# A small helical binder on the YdhG-like domain: one surface, many mutations

We start with the surface. The target is the YdhG-like domain-containing protein from Faecalicatena contorta, and our binder covers a patch where exposed aromatic side chains sit among lysines. The binder is a 94-residue helical minibinder that lays its first two helices across that patch.

Target sequence: MWKCPRCGREFKNTNQDHYCGEINTIDEYIANQPAEVQPLLQSVRETIHAAAPDAAEKISWQMPTFWQGENIVHFAAFKKHIGLFPGGEAVGVFADRLEGYKTSKGTIQFPLEKPIDHNMIADIVRWRVEQAKGGKSTFSEPVKRERYAMPDFMAAALDKTNLWESYRARPPYQQNDYIGWITRGRQEETRQKRLVQMLEELQAGDAYMGMAYNAKGRE

Starting design: QDPDESAEELFAEALGDFNSKDQEELEKIYKALKSEKATLSDIKKLMNSPDLIKVLKSKPSLELIKLLLKMFKDSSKQILKKVEAVFKFVEKLQ

The two are predicted to dock like this:
Amino acid sequence: MWKCPRCGREFKNTNQDHYCGEINTIDEYIANQPAEVQPLLQSVRETIHAAAPDAAEKISWQMPTFWQGENIVHFAAFKKHIGLFPGGEAVGVFADRLEGYKTSKGTIQFPLEKPIDHNMIADIVRWRVEQAKGGKSTFSEPVKRERYAMPDFMAAALDKTNLWESYRARPPYQQNDYIGWITRGRQEETRQKRLVQMLEELQAGDAYMGMAYNAKGRE
Amino acid sequence: QDPDESAEELFAEALGDFNSKDQEELEKIYKALKSEKATLSDIKKLMNSPDLIKVLKSKPSLELIKLLLKMFKDSSKQILKKVEAVFKFVEKLQ
Repeated sequence: MWKCPRCGREFKNTNQDHYCGEINTIDEYIANQPAEVQPLLQSVRETIHAAAPDAAEKISWQMPTFWQGENIVHFAAFKKHIGLFPGGEAVGVFADRLEGYKTSKGTIQFPLEKPIDHNMIADIVRWRVEQAKGGKSTFSEPVKRERYAMPDFMAAALDKTNLWESYRARPPYQQNDYIGWITRGRQEETRQKRLVQMLEELQAGDAYMGMAYNAKGRE
Repeated sequence: QDPDESAEELFAEALGDFNSKDQEELEKIYKALKSEKATLSDIKKLMNSPDLIKVLKSKPSLELIKLLLKMFKDSSKQILKKVEAVFKFVEKLQ
């Protein structure tokens, strides 16, 4: 006889698969997860909150959920990954950036063995919020991301390193995101470290903002 | 073996086939299935909702309900009767 430590229901088999029914808040959900994933879940929660600051937290389908007029996104911990559930339109819109991720029509798997791409989660959530506000059609058009002008200091760095061809060969979203990421550095040292990282990734051709397109992850 | 894809994980993936509004309609059934207070009569009344019937006629809804059957397989007899009634109703809508 095994009693589920989360819901208190009794079953014949240890660790019996069942739908646990006692969780009402994201705090309670996270507290019931293995200790080693709790900080990760909190960081994902904070990323979603920052991207959807007017959304309410709730539990839907036994998963952490952010709601703003409708369910914007769910997320949950599974044995080997964090699942993000933004819906099929979001998965479709972000398909190019999701290359290398395991996905279904409306789900994205973020492996626990790799760093979480918080920028992608934030962009997806921001897109979902705008979709929910737009009201015309769920399939009318993707929400356009902020477009950044190429700063003189980045252009100069690309000139000096002869990496313009490598930069322009990247998908348009990567080109734009590099600019946004580097310029958001509040301190000059941070901006320079990010610039150096971009140049190294362009030179090596096997990473994007620390995300591995290969098996190893960071370089 | 499938230790990485529990019935709960498969259900969550199948749920992704539905838009947010349809998920909210379907969740009405899920909440009623889990409720100790909701009777079989309450389930039948809920299943007569036009908005919910519209969602339940969709091809993915039958597959989602099959996964619910698996998730609730070890539940009380009262819960199992509710889940089976939902399954039979959705099956007929196909």

On the target, Trp61, Phe78 and Phe85 supply much of the greasy surface, while Lys80, Lys102 and Lys105 supply positive charge. In the starting model, the binder's Phe11, Leu15, Leu26 and Tyr30 rest against Trp61, Ala12 sits against Phe78 and Phe85, and Asp4 and Glu5 pair with Lys80 and Lys102. Everything here, the structures and the verdicts on them alike, is computed from predicted models of the interface; nothing has been measured.

Each design is compared with the reference, meaning the best design so far. For each one, try guessing the outcome before reading on.

## E9I

Glu9, on helix 1 of the binder, lies against the target's Phe78. This mutation swaps its charge for a branched, nonpolar side chain.

The predicted effect is neutral, and the reference stays. Ile9 reaches both Phe78 and His81, but the binder shifts and Asp4 loses its salt bridge with the target's Lys80. The gain and the loss may roughly cancel.

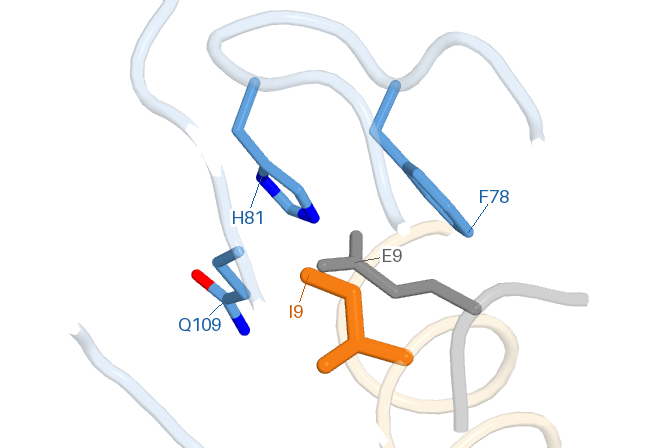
Close-up of E9I, with the old side chain in gray, the new one in orange, and the target's Phe78, His81 and Gln109 in blue. Each close-up shows one of several predicted models, with close polar atoms joined by dashes; some don't hold up in repeat predictions, and the text doesn't count them.

## E5W + E9N + A12V

Three helix 1 mutations arrive together. In the reference, Glu5 forms a salt bridge with the target's Lys102, Glu9 touches Phe78, and Ala12 sits against Phe78 and Phe85.

This design is predicted to be strongly deleterious, so the reference is unchanged. Trp5 gains Phe78, His81 and Gln109, Asn9 moves to Thr107, and Val12 meets Met63 and Phe85. The binder shifts, though, and the salt bridges to Lys80 and Lys102 both disappear. Lost charge pairing probably contributes, but the three mutations can't be separated.

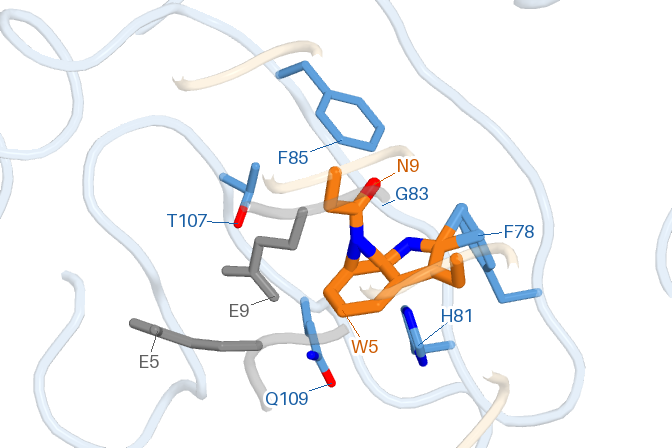
Close-up of E5W and E9N, with the old binder laid onto the new pose, beside the target's Phe78, His81, Gly83, Phe85, Thr107 and Gln109.

## S20T + L26F

Now helix 2. The side chain of Ser20 hydrogen-bonds to the backbone of the target's Asn71, and Leu26 lies against Trp61.

The pair underperforms in silico, and the reference holds. Thr20 still touches Asn71 but without the hydrogen bond, while Phe26 keeps Trp61. Tyr30 also loses its contact with the target's Gln62. The missing hydrogen bond may matter, though neither mutation is tested alone.

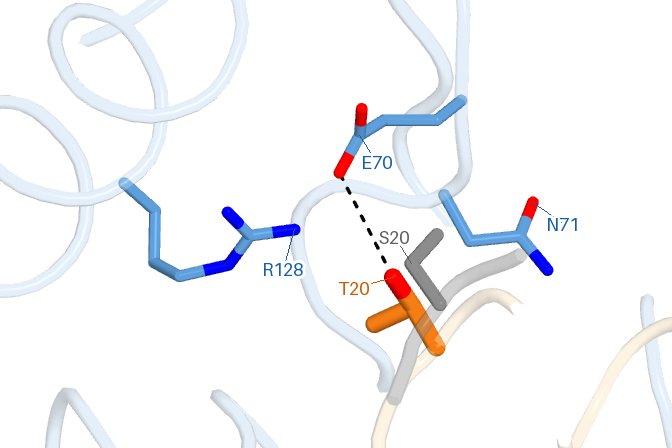
Close-up of S20T with the target's Glu70, Asn71 and Arg128.

## D17E

The binder's Asp17, near the end of helix 1, sits against the target's Lys105. Glutamate keeps the negative charge and adds length.

The computed change is negligible, and the reference stays. Glu17 makes the same contact with Lys105, which fits a swap that preserves charge.

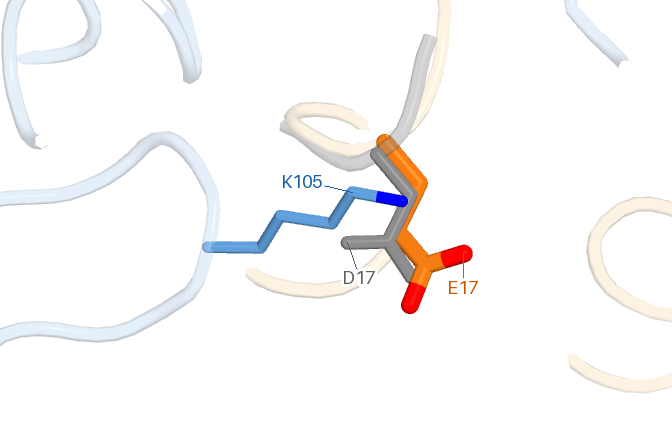
Close-up of D17E with the target's Lys105.

## E9R + G16A + E27N

Here Glu9 touches the target's Phe78, Gly16 only grazes Gly88, Lys105, Gly106 and Thr107, and Glu27 covers Ser60 and Trp61 while its side chain hydrogen-bonds to the backbone of Trp61.

The predicted effect is strongly negative, so nothing carries forward. The model doesn't settle on a trustworthy arrangement, which leaves no new contacts to read. We can't say which mutation is responsible.

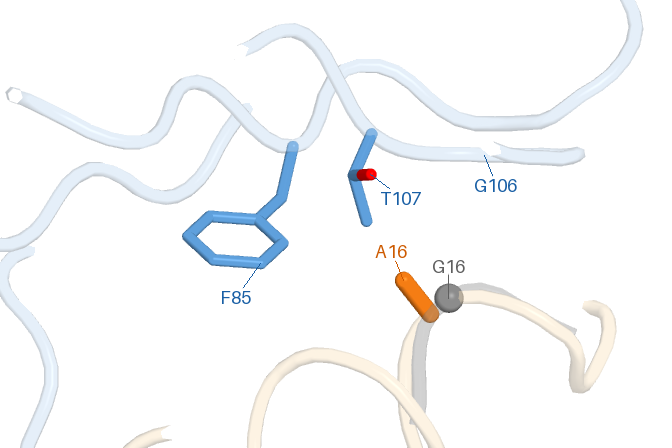
Close-up of G16A with the target's Phe85, Gly106 and Thr107.

## K34I

Lys34, on helix 2, makes only marginal contact with the target's Tyr19, Cys20 and Gln62. A single mutation replaces it with isoleucine.

This design outperforms the reference in silico and becomes the new one. Ile34 now rests against Tyr19, and the binder's Phe72 joins it there. A nonpolar side chain likely suits this aromatic neighbor better than a charged lysine.

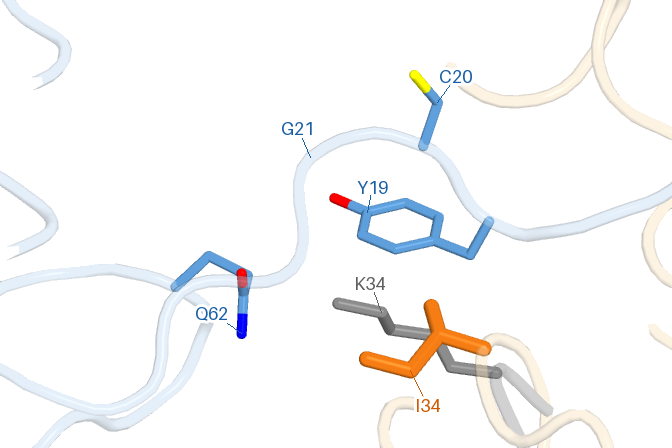
Close-up of K34I with the target's Tyr19, Cys20, Gly21 and Gln62.

## E8V + L26I

From the new reference, Glu8 on helix 1 just grazes the target's Phe78, and Leu26 lies against Trp61.

The pair is computed to be highly unfavorable, and it is set aside. Val8 actually gains contacts with the target's Asp17, His18 and Tyr19, and Ile26 keeps Trp61. But the binder shifts, Ile34 leaves Tyr19, and the binder's Glu36 loses a salt bridge with the target's Arg9. Those losses may outweigh the gains.

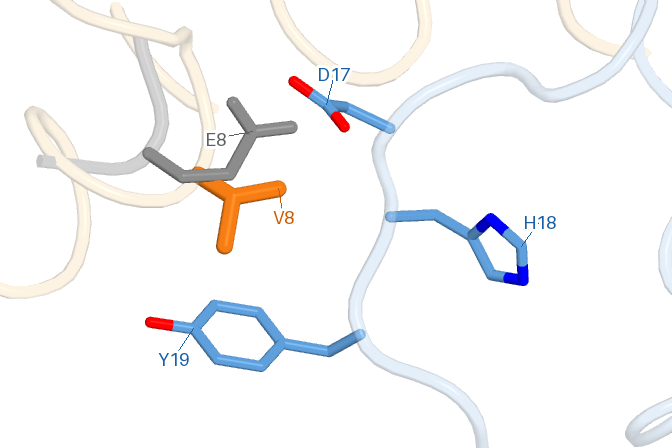
Close-up of E8V with the target's Asp17, His18 and Tyr19.

## E8P

The same position again, this time alone: Glu8, with its slight contact to Phe78, becomes proline.

It is expected to hurt, and the reference remains. Pro8 makes only glancing contact with the target's Asp17 and Phe78, and Glu36 again loses Arg9. Proline fits poorly within a helix, which is a plausible reason.

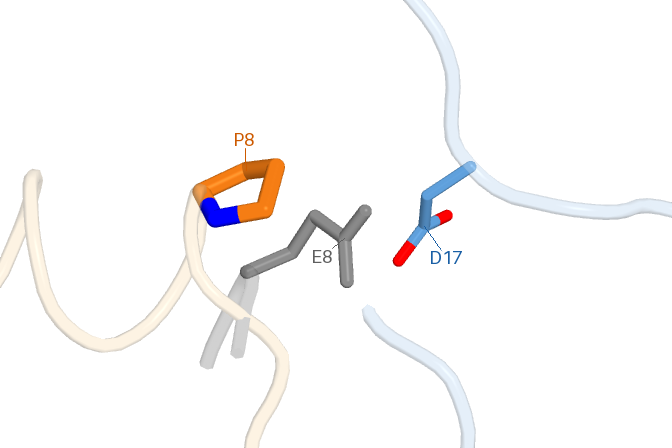
Close-up of E8P with the target's Asp17.

## G16F + Q23R + Y30F

Gly16 skims the target's Phe85, Gly87, Gly88, Gly106 and Thr107. Gln23 hydrogen-bonds to His74, and Tyr30 covers Trp61 and Gln62.

Together these mutations are predicted to be beneficial, and the design becomes the reference. Phe16 settles against Phe85, Gly87, Gly106 and Thr107. Arg23 gives up the His74 hydrogen bond and merely grazes Trp61, while Phe30 keeps both of its neighbors. The larger nonpolar surface at position 16 is a likely contributor, but no design isolates it.

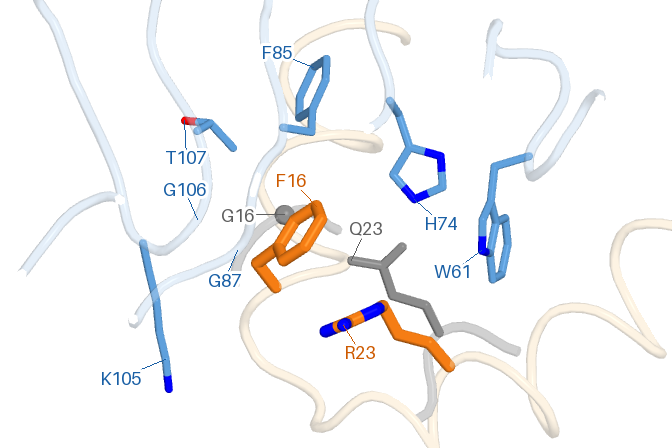
Close-up of G16F and Q23R with the target's Trp61, His74, Phe85, Gly87, Lys105, Gly106 and Thr107.

## A12S + S75N

Ala12 now touches only the target's Phe85, and Ser75, in a binder loop, has no steady contact.

The predicted effect is neutral, so the reference stays. Ser12 still meets Phe85, and Asn75 lightly brushes His18 and Tyr19. Both changes are small, and so is the change in contacts.

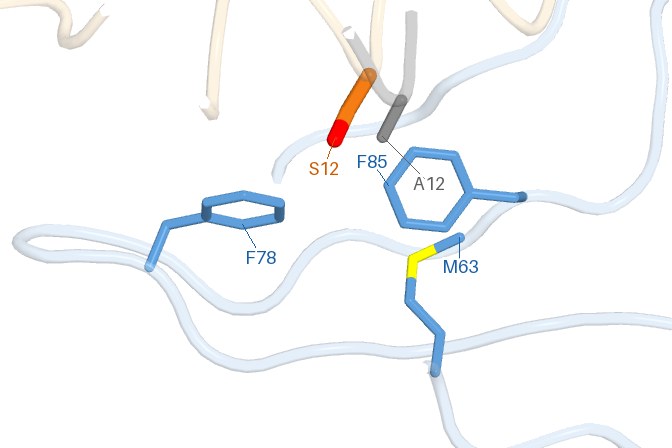
Close-up of A12S with the target's Met63, Phe78 and Phe85.

## E8G + L15R + D74H

Glu8 grazes Phe78, Leu15 lies against Trp61, and the binder's Asp74 has no steady contact with the target.

This design underperforms by a wide margin in silico and is dropped. Arg15 still touches Trp61, and His74 gains a backbone hydrogen bond to the target's Arg9. Yet the binder shifts, and Asp4 and Glu13 lose their partners Lys80 and Gln109. Putting a charge where leucine met an aromatic may contribute, but the trio hides the cause.

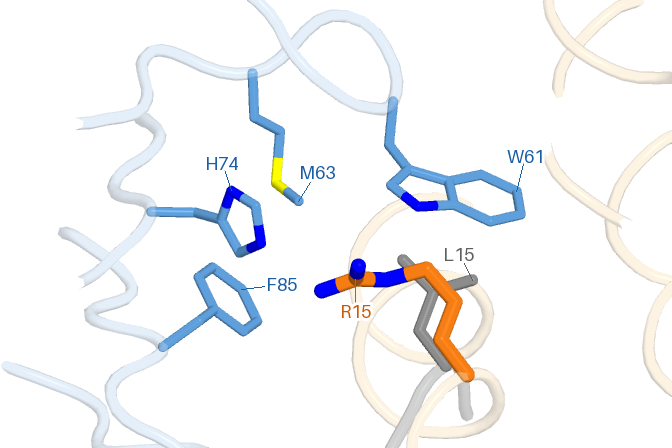
Close-up of L15R with the target's Trp61, Met63, His74 and Phe85.

## R23W + F30M

Arg23 barely meets the target's Trp61, while Phe30 covers Trp61 and Gln62.

The predicted effect is strongly negative, and the reference stands. Trp23 gains Trp61 and His74, and Met30 touches Tyr19 and Trp61, so local contact is not lacking. The binder shifts, however, and the Lys80 salt bridge and Gln109 hydrogen bond both vanish. More aromatic surface doesn't guarantee a better fit.

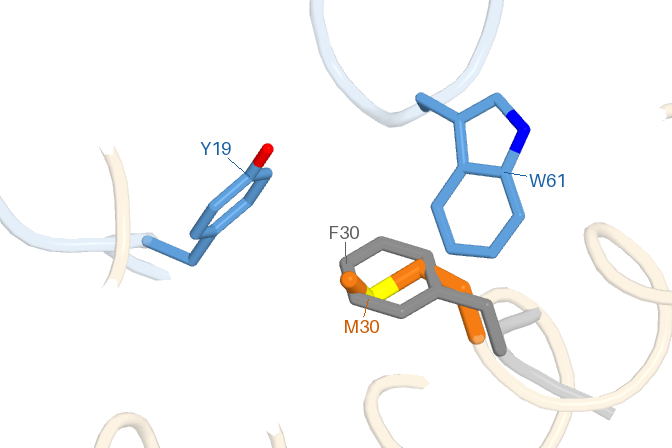
Close-up of F30M, with the old binder laid onto the new pose, beside the target's Tyr19 and Trp61.

## F11P + A12P

Phe11 rests against the target's Trp61 and Ala12 against Phe85. Both become proline, side by side in helix 1.

The pair is predicted to be severely deleterious, leaving the reference as it was. Neither proline keeps a steady target contact, and the binder shifts. Two prolines probably disturb the helix as well as removing Phe11's aromatic surface.

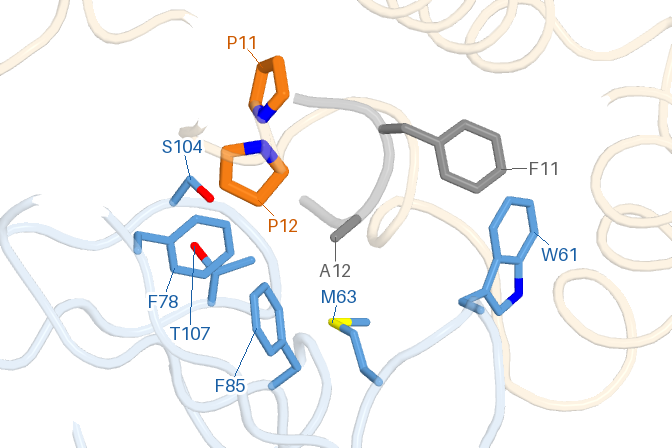
Close-up of A12P and F11P with the target's Trp61, Met63, Phe78, Phe85, Ser104 and Thr107.

## F72D

The binder's Phe72, on helix 5, sits against the target's Tyr19. This mutation puts an acid there, with the target's Arg9 nearby.

It is computed to be unfavorable, and the reference holds. Asp72 does form a salt bridge with Arg9, but gives up its aromatic contact with Tyr19. The new charge pair apparently doesn't repay that loss, even as other binder residues move onto Tyr19.

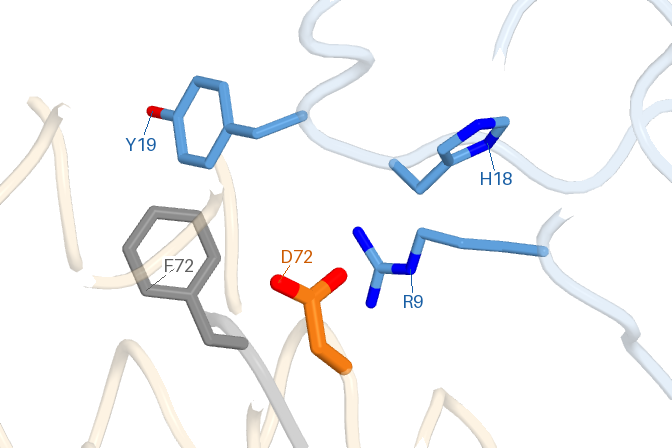
Close-up of F72D with the target's Arg9, His18 and Tyr19.

## E13A + R23Q

Glu13 touches the target's Thr107 and hydrogen-bonds to Gln109. Arg23 still only grazes Trp61.

The pair is expected to hurt, so the reference is kept. Ala13 is left with faint contacts and can't replace the side-chain hydrogen bond, while Gln23 grazes Trp61 much as arginine did. Losing Glu13's polar contact is the likelier reason, though not an isolated one.

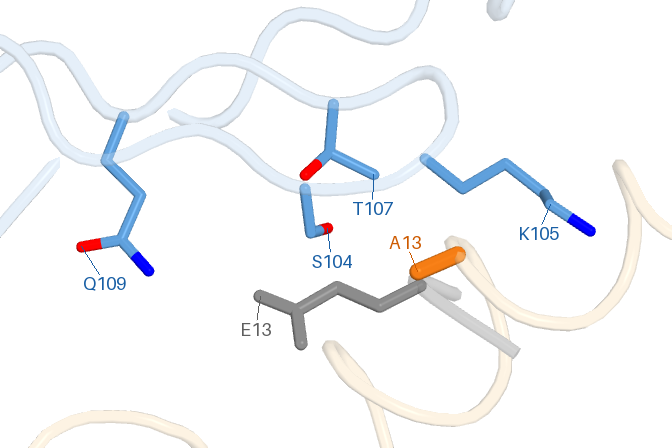
Close-up of E13A with the target's Ser104, Lys105, Thr107 and Gln109.

## E8R + A12Y

Glu8 has its marginal contact with Phe78, and Ala12 touches Phe85. One mutation reverses a charge; the other adds a large aromatic side chain.

This design outperforms the reference in silico and replaces it. Arg8 forms a salt bridge with the target's Asp17, and its side chain hydrogen-bonds to the backbone of Ala77. Tyr12 rests against Met63 and Phe85, and its side chain hydrogen-bonds to the backbone of Trp61. Opposite charge and added aromatic surface both fit the result, but their shares are unknown.

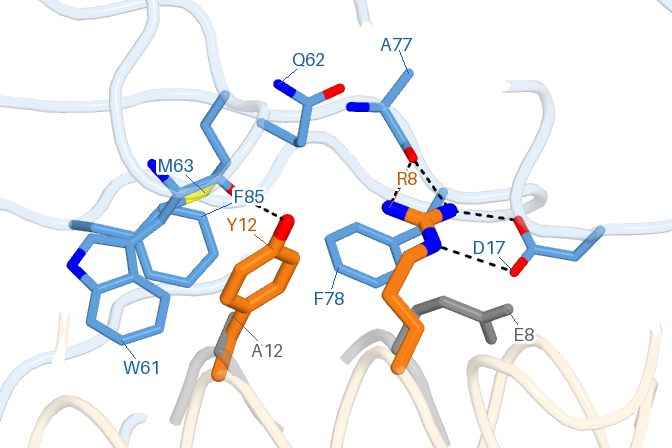
Close-up of A12Y and E8R with the target's Asp17, Trp61, Gln62, Met63, Ala77, Phe78 and Phe85.

## E24D + S75A

Glu24 has no steady target contact, and Ser75 only skims Arg9 and Tyr19.

The predicted effect is neutral, and the reference stays. Asp24 grazes Asn71, and Ala75 keeps the same faint contacts, so little at the interface changes.

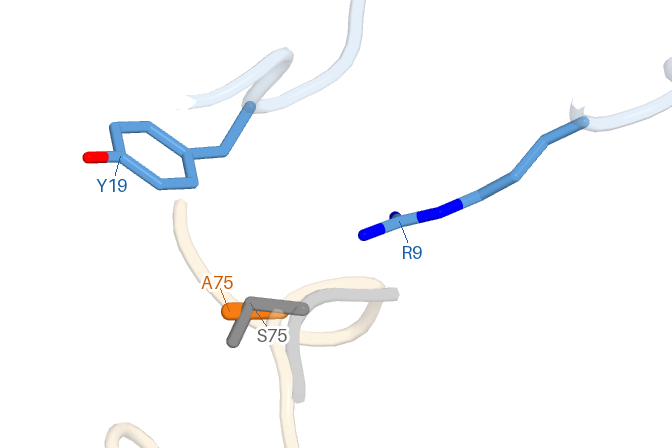
Close-up of S75A with the target's Arg9 and Tyr19.

## The final design

The best design is therefore the one that introduced Arg8 and Tyr12. It carries E8R, A12Y, G16F, Q23R, Y30F and K34I, and is predicted to outperform the starting design by a wide margin.

Final design: QDPDESARELFYEALFDFNSKDREELEKIFKALISEKATLSDIKKLMNSPDLIKVLKSKPSLELIKLLLKMFKDSSKQILKKVEAVFKFVEKLQ

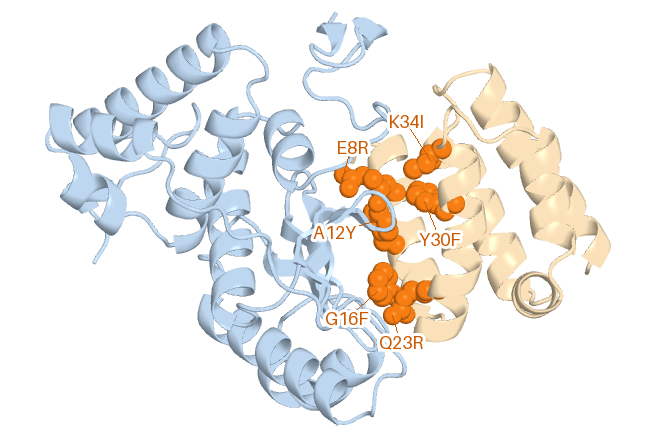
The whole final complex, with the target in pale blue, the binder in pale orange, and side chains that differ from the start as orange spheres.

## What this target wants from a binder

The predictions favor nonpolar side chains facing the target's Tyr19. This is the best-isolated lesson: K34I helps alone, and F72D hurts alone despite its new salt bridge.

Around Trp61, the final model keeps Phe11, Leu15, Leu26 and Phe30. Designs that alter these positions mostly do worse, but always in combinations, so the preference is suggestive. Near Phe85, the predictions favor aromatic side chains at positions 16 and 12, again with credit shared among mutations.

Charge should match its surroundings. Arginine at position 8 suits the target's Asp17, while acids on helix 1 suit its lysines. Position 17 tolerates either acid, and position 9 tolerates isoleucine. Glu13 looks worth keeping for its polar contacts, with some doubt.

What to avoid is proline in helix 1, which hurts alone at position 8 and badly as a pair at 11 and 12. Be wary, too, of judging a mutation by its new contacts alone: several designs gain them locally while the binder shifts and loses others elsewhere.